The starting design was a 117-residue nanobody modelled against acylphosphatase from Methanosarcinales, lying across a target helix and the target's C-terminal stretch.

Target: MKTVQIIVTGRVQGVGFRYFTVRCANDLGLCGWVRNLPDGSVETAIQGQGEKIEEMIRLLKQGPGAANVSGLEIKEIESGSEELSGFAMRF

Starting nanobody: EVQLVESGGGLVQPGRSLTLSCAASGFSISGYEMGWYRQAPGKQRELVAAIIGVYPSYADSVKGRFTISRDNAKNSIYLQMNSLRPEDTALYYCAAVSIYGDNELYWGQGTQVTVSS

In silico complex, binder last:
Amino acid sequence: MKTVQIIVTGRVQGVGFRYFTVRCANDLGLCGWVRNLPDGSVETAIQGQGEKIEEMIRLLKQGPGAANVSGLEIKEIESGSEELSGFAMRF
Amino acid sequence: EVQLVESGGGLVQPGRSLTLSCAASGFSISGYEMGWYRQAPGKQRELVAAIIGVYPSYADSVKGRFTISRDNAKNSIYLQMNSLRPEDTALYYCAAVSIYGDNELYWGQGTQVTVSS
């Protein structure tokens, strides 16, 4: 069980990226959240098995069809700050 | 005009159940994450439950007791609250966040839930 924070940059807001993230996370059994940041990037925290997190990262690099992902910044963080069971958007 | 109108709040005894409703107008909820938030006196507003498509999520404090649901045909969401406790006392708000567009965020006016013996 590990938690990673990811900042996704590129043309990633207004293109369904947050919903794509929620759908992929649920399909992989990952918990966490995703939100749009004021600078145009998308921030996500994902928690689960390391193998599933690696697959999630590959999916985020691809993004939905309308997105153009130019970069990911990935940071492992301490687990346990989240109070959600499941995966939701935040604002 | 966009509106979210909550209903179903009231005074109930601990251990009882209550169902909240939120009716949306001016937009289709199918394109939004819909959610319930609550704010007790002197506390910050906190997320209770949210739903995107078929994917619900819950705060740890309500998991197993509360159930969020959506009815796209009635353009409404619901919160079934079972096994209510005094600490669930709060003003409950419906909220909508756009899935595909900008960070559009809409709030309802709130409905009061009071759990007291």

Numbering runs sequentially along each chain and follows no antibody scheme. Every structure and every effect on binding described here was predicted by computer, and none was measured.

The nanobody's CDR2 met the helix through I52 and Y55, while its Y58 and D60 formed backbone-to-backbone hydrogen bonds with target S85 and E83. Binder E33, I52 and I99 gathered around target M89, and binder Y37, V97, L105 and W107 surrounded the target's terminal F91. CDR3 also hydrogen-bonded to target R18 and N36. Each design was made from the best one so far, called the baseline, and compared with it.

The first swap, I99->E in CDR3, lowered computed binding. The isoleucine had rested against target Y19 and M89, and the variant could not be placed with confidence. A charged carboxylate is probably a poor substitute beside these largely nonpolar side chains.

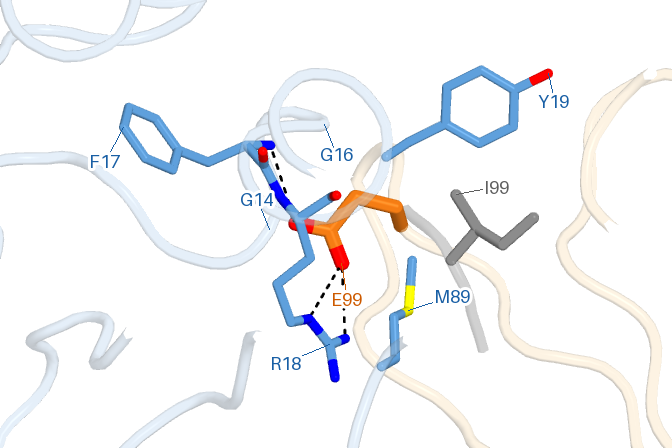
Binder I99->E near target G14, G16, F17, R18, Y19 and M89, with the old side chain gray, the new one orange and target residues blue. Here and below, any dashes link polar atoms that lie close in one sampled model; the description keeps to bonds found in a majority of the models.

N103->L, also in CDR3, underperformed in silico. The asparagine had hydrogen-bonded to target R18 and N36, which a leucine side chain cannot do. That loss is a plausible cause, though no reliable pose emerged to confirm it.

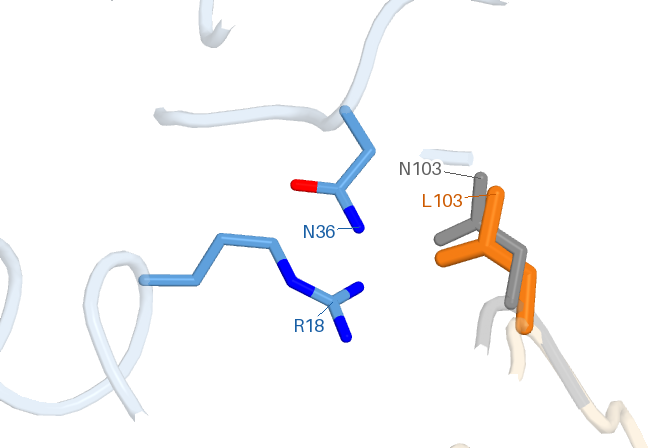
Binder N103->L beside target R18 and N36.

With Y55->V in CDR2, computed binding went down. The tyrosine had lain against R23 and N26 on the target helix. The variant's placement was uncertain, but valine may be too short to cover the same surface.

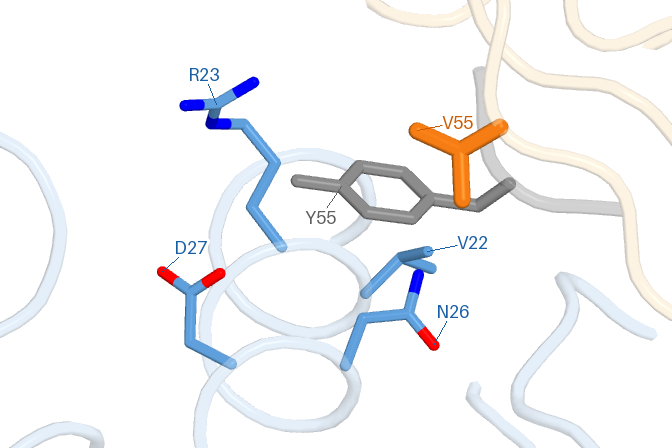
Binder Y55->V with target V22, R23, N26 and D27.

S57->L in CDR2 was computed to be unfavorable. The serine had sat against target G86, and the leucine design gave no dependable pose. Glycine lets a partner come very close to the backbone, so there may have been little room for a larger side chain.

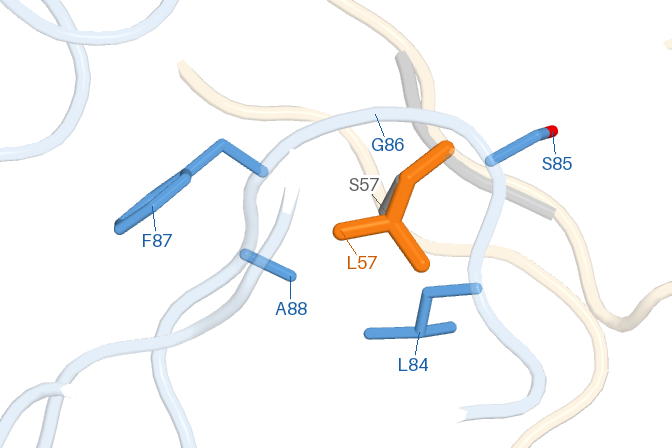
Binder S57->L, laid onto the baseline's pose, beside target L84 through A88.

The pair E33->M/Y100->N underperformed the baseline in silico. In CDR1, E33 had touched target M89 and hydrogen-bonded to its backbone, while Y100 in CDR3 had covered target G16 and Y19. The design gave up a polar group and an aromatic ring together and was not confidently positioned, so neither swap can be singled out.

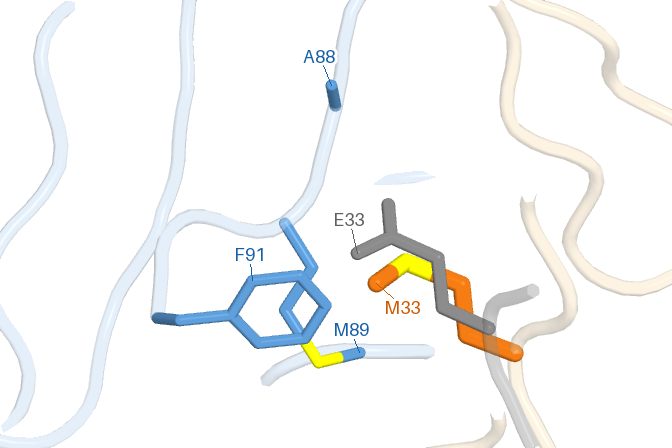
The binder's E33->M swap near target A88, M89 and F91.

Computed binding fell with S57->T/I99->M, and the new contacts remained uncertain. Threonine added a branch where serine had met target G86, and flexible methionine replaced the isoleucine that had met target Y19 and M89. Either change could have spoiled the fit.

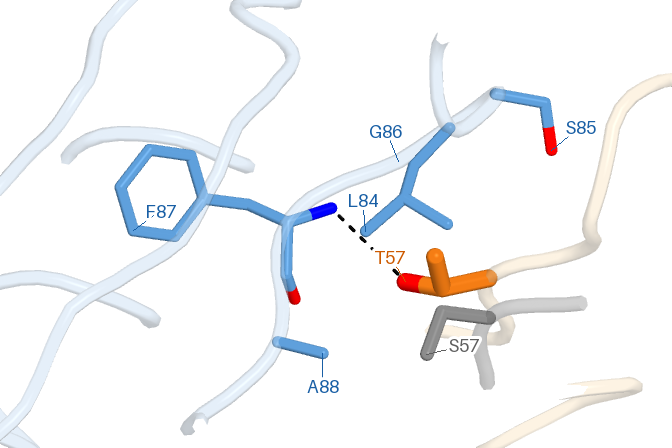
The binder's S57->T swap beside target L84 through A88.

E33->W came out as unfavorable in the computation, with no trustworthy pose. The bulky indole may have been unable to fit where glutamate had reached the backbone of target M89, and it has no oxygen to accept a hydrogen bond.

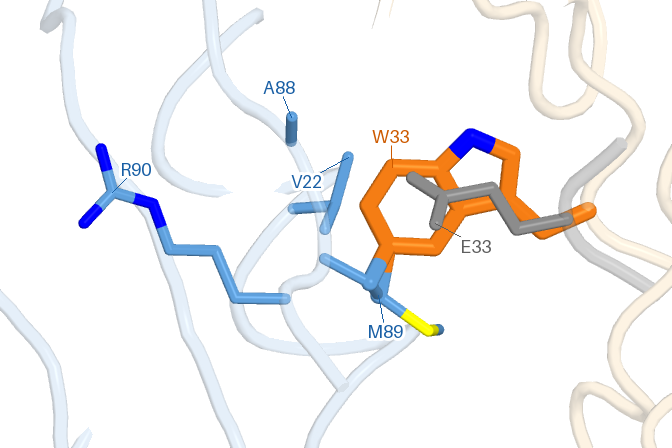
Binder E33->W with target V22, A88, M89 and R90.

V97->L in CDR3 sent computed binding sharply up. Valine had touched only target F91, whereas leucine reached M89 and R90 as well. Nearby, binder I99 lost its contact with M89 and gained a backbone hydrogen bond to target R18. One extra carbon apparently let the side chain fill space along the target's tail. This design became the baseline.

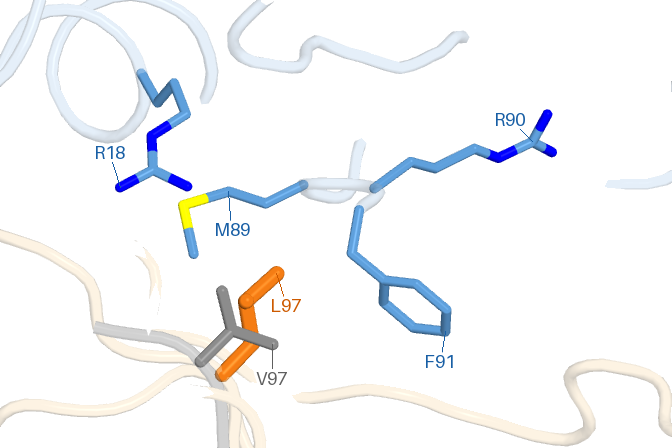
Binder V97->L among target R18, M89, R90 and F91.

S57->F underperformed the new baseline by a wide margin in silico. No confident arrangement was found for it. As with leucine, the likely difficulty was bulk where serine had approached target G86.

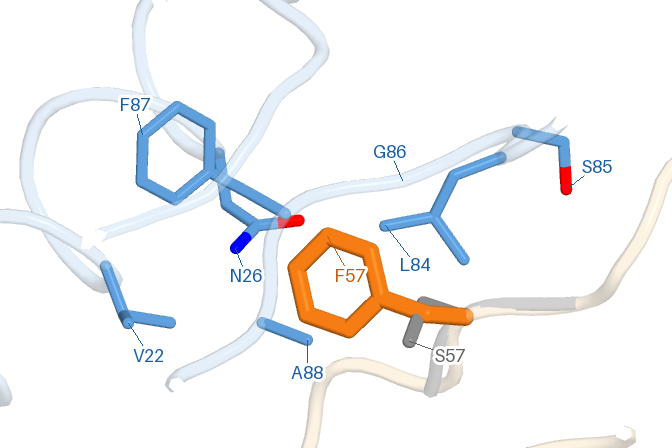
Binder S57->F, laid onto the baseline's pose, near target V22, N26 and L84 through A88.

L97->S brought computed binding down. Serine kept the contact with target F91 but no longer reached M89 or R90, and binder I99 returned to M89. The pattern resembled that of valine, supporting the idea that this position needed reach.

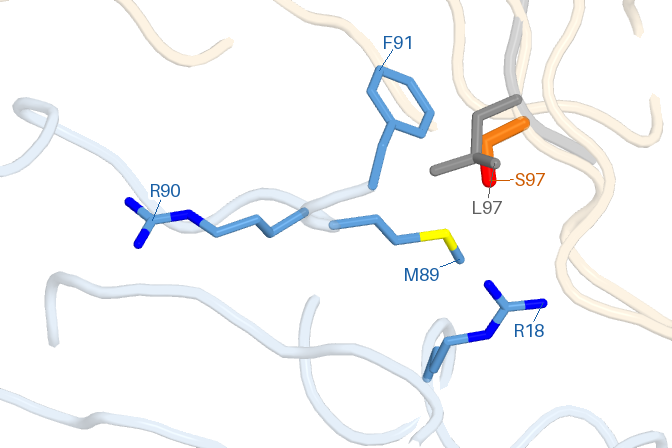
Binder L97->S with target R18, M89, R90 and F91.

I52->F in CDR2 was computed to be strongly unfavorable. Phenylalanine retained the isoleucine's contacts with target Y19 and M89 and added V22. However, binder Y55 lost target V22 and R23, and binder L97 lost target R90. The ring seems to have made room for itself at its neighbors' expense, which shows why a swap has to be judged across the whole interface.

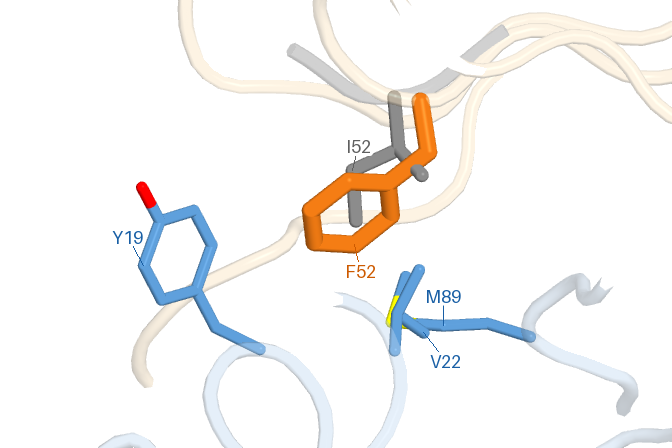
Binder I52->F against target Y19, V22 and M89.

With S57->I, computed binding dropped steeply, and the binder's position was again in doubt. Isoleucine branches right next to its backbone, which would probably crowd the close approach to target G86.

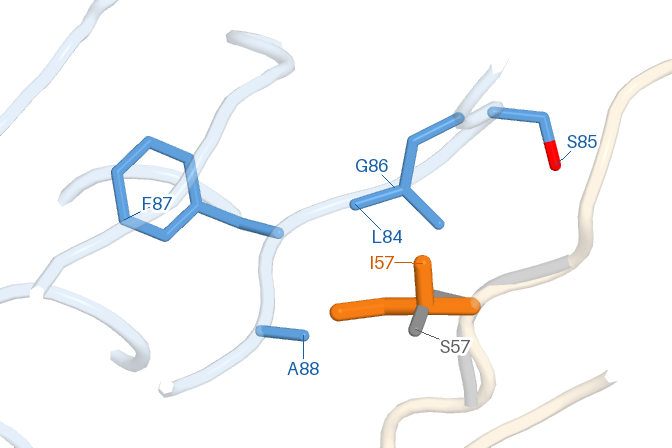
Binder S57->I, laid onto the baseline's pose, alongside target L84 through A88.

L97->Q underperformed in silico. Glutamine still touched target M89 and F91, and it formed hydrogen bonds to target R18 and the backbone of R90. Meanwhile, binder N103 lost its own bond to R18. The new bonds may not have repaid that loss and the cost of taking an amide out of water at a site that suited leucine.

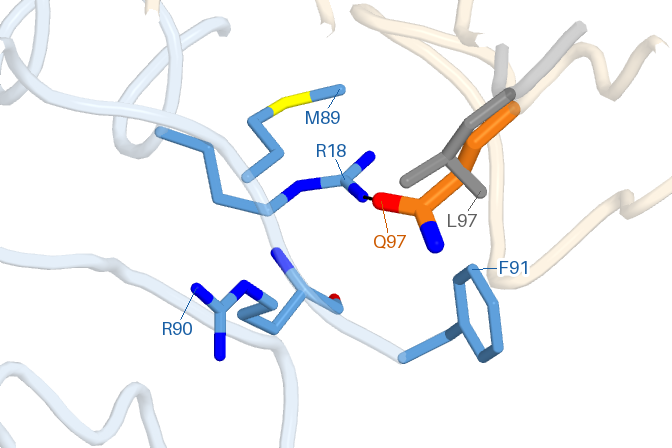
Binder L97->Q near target R18, M89, R90 and F91.

The double swap L97->V/S98->G caused a large fall in computed binding. Valine again reached only target F91, and the backbone bond from binder I99 to target R18 disappeared, although glycine preserved the one from position 98. Undoing the leucine could explain the fall by itself, so the effect of glycine remained unknown.

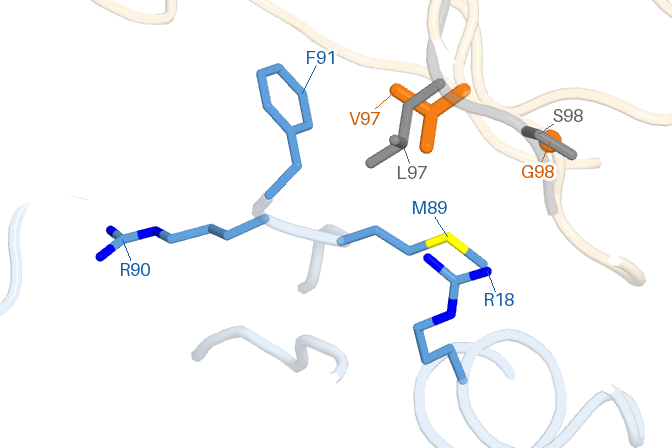
Binder L97->V/S98->G with target R18, M89, R90 and F91.

S98->W was unfavorable by computation. The backbone bond from this position to target R18 survived, and binder I99 regained target M89. But binder Y58 lost its backbone bond to target S85, and L97 drew away from target R90. Tryptophan added no contact of its own and may have acted indirectly, by shifting how the binder sat.

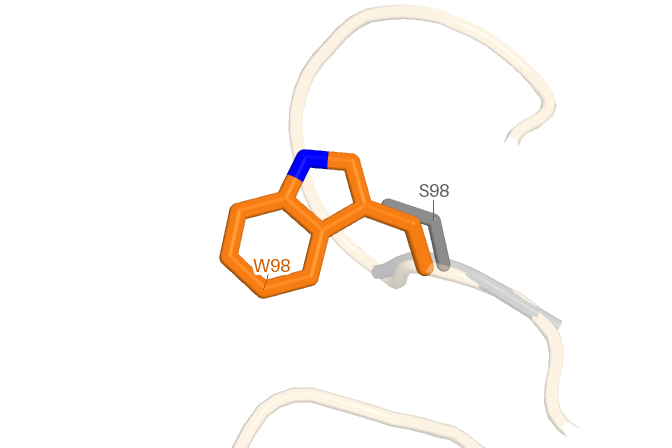
Binder S98->W, with no target residue close enough to be drawn.

E33->Q/A59->Y outperformed the baseline in silico. Glutamine kept both the contact with target M89 and the hydrogen bond to its backbone. In CDR2, alanine had only grazed target E83 and L84, whereas tyrosine lay against E82 and hydrogen-bonded to it. That added reach may have helped, as may removing a charge beside M89, but the swaps were not tested separately. Both were carried into the new baseline.

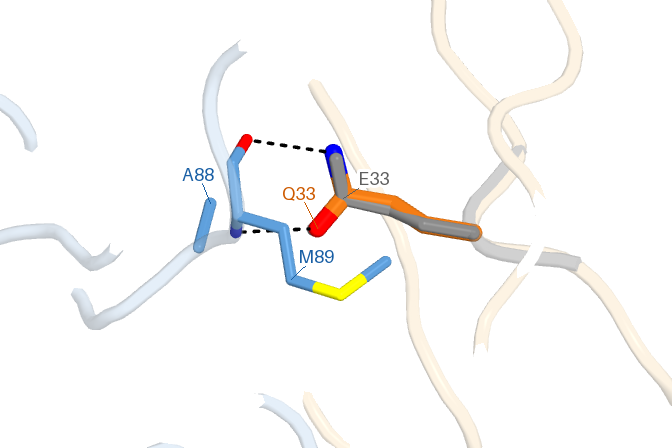
The binder's E33->Q swap beside target A88 and M89.

D102->V in CDR3 raised computed binding. Aspartate had made no lasting contact with the target, while the valine's backbone hydrogen-bonded to target R18 and N36, and binder I99 gave up its bond to R18. Because the new bonds came from the backbone, the side chain probably acted indirectly, perhaps by favoring a different loop shape. The swap was kept.

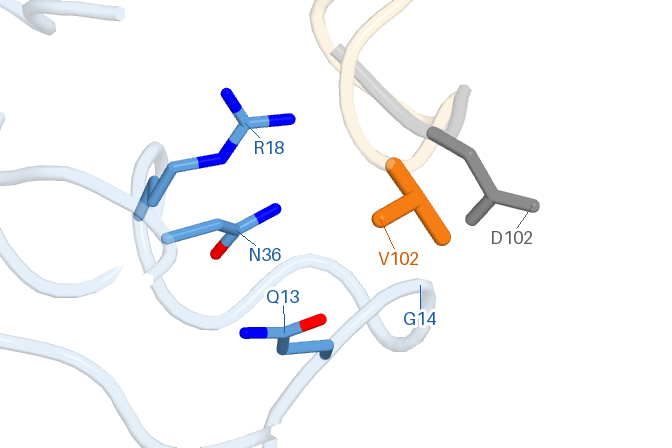
Binder D102->V near target Q13, G14, R18 and N36.

That design, carrying E33->Q/A59->Y/V97->L/D102->V, was the best of the series. It far outperformed the start in silico, and its interface was predicted with confidence.

Final nanobody: EVQLVESGGGLVQPGRSLTLSCAASGFSISGYQMGWYRQAPGKQRELVAAIIGVYPSYYDSVKGRFTISRDNAKNSIYLQMNSLRPEDTALYYCAALSIYGVNELYWGQGTQVTVSS

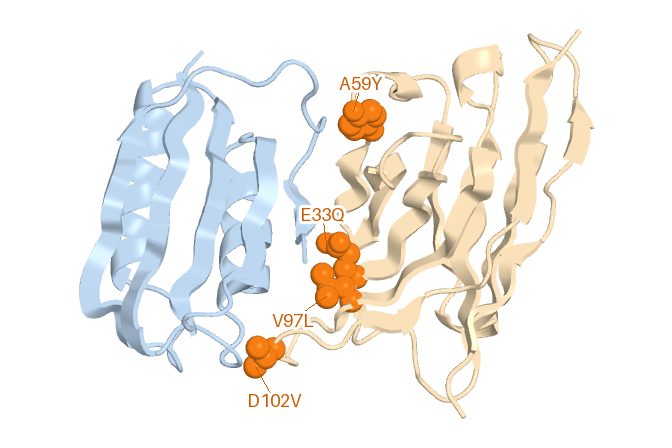
The whole final complex, with the target pale blue, the binder pale orange and the side chains that differ from the start as orange spheres.

Taken together, the predictions favored a binder that enclosed the target's M89 to F91 tail in mostly nonpolar side chains. Leucine suited binder position 97 better than shorter or polar residues did, with Y37, L105 and W107 completing the surroundings of target F91. At binder position 33, the favored designs had glutamate or glutamine bonded to the backbone of target M89. Against the target helix, the preference was for isoleucine at binder positions 52 and 99 and tyrosine at 55.

Backbone hydrogen bonds carried much of the remaining modelled interface. Binder Y58 and D60 paired with target S85 and E83, flanked by a small serine at 57 and, in the best design, a tyrosine at 59 resting on target E82. In that design the CDR3 backbone held target R18 through S98, G101 and V102, and target N36 through V102, where valine was preferred to aspartate. The predictions argued against enlarging binder position 57, placing large aromatic rings at 33, 52 or 98, putting a negative charge at 99, or trading the asparagine at 103 for leucine.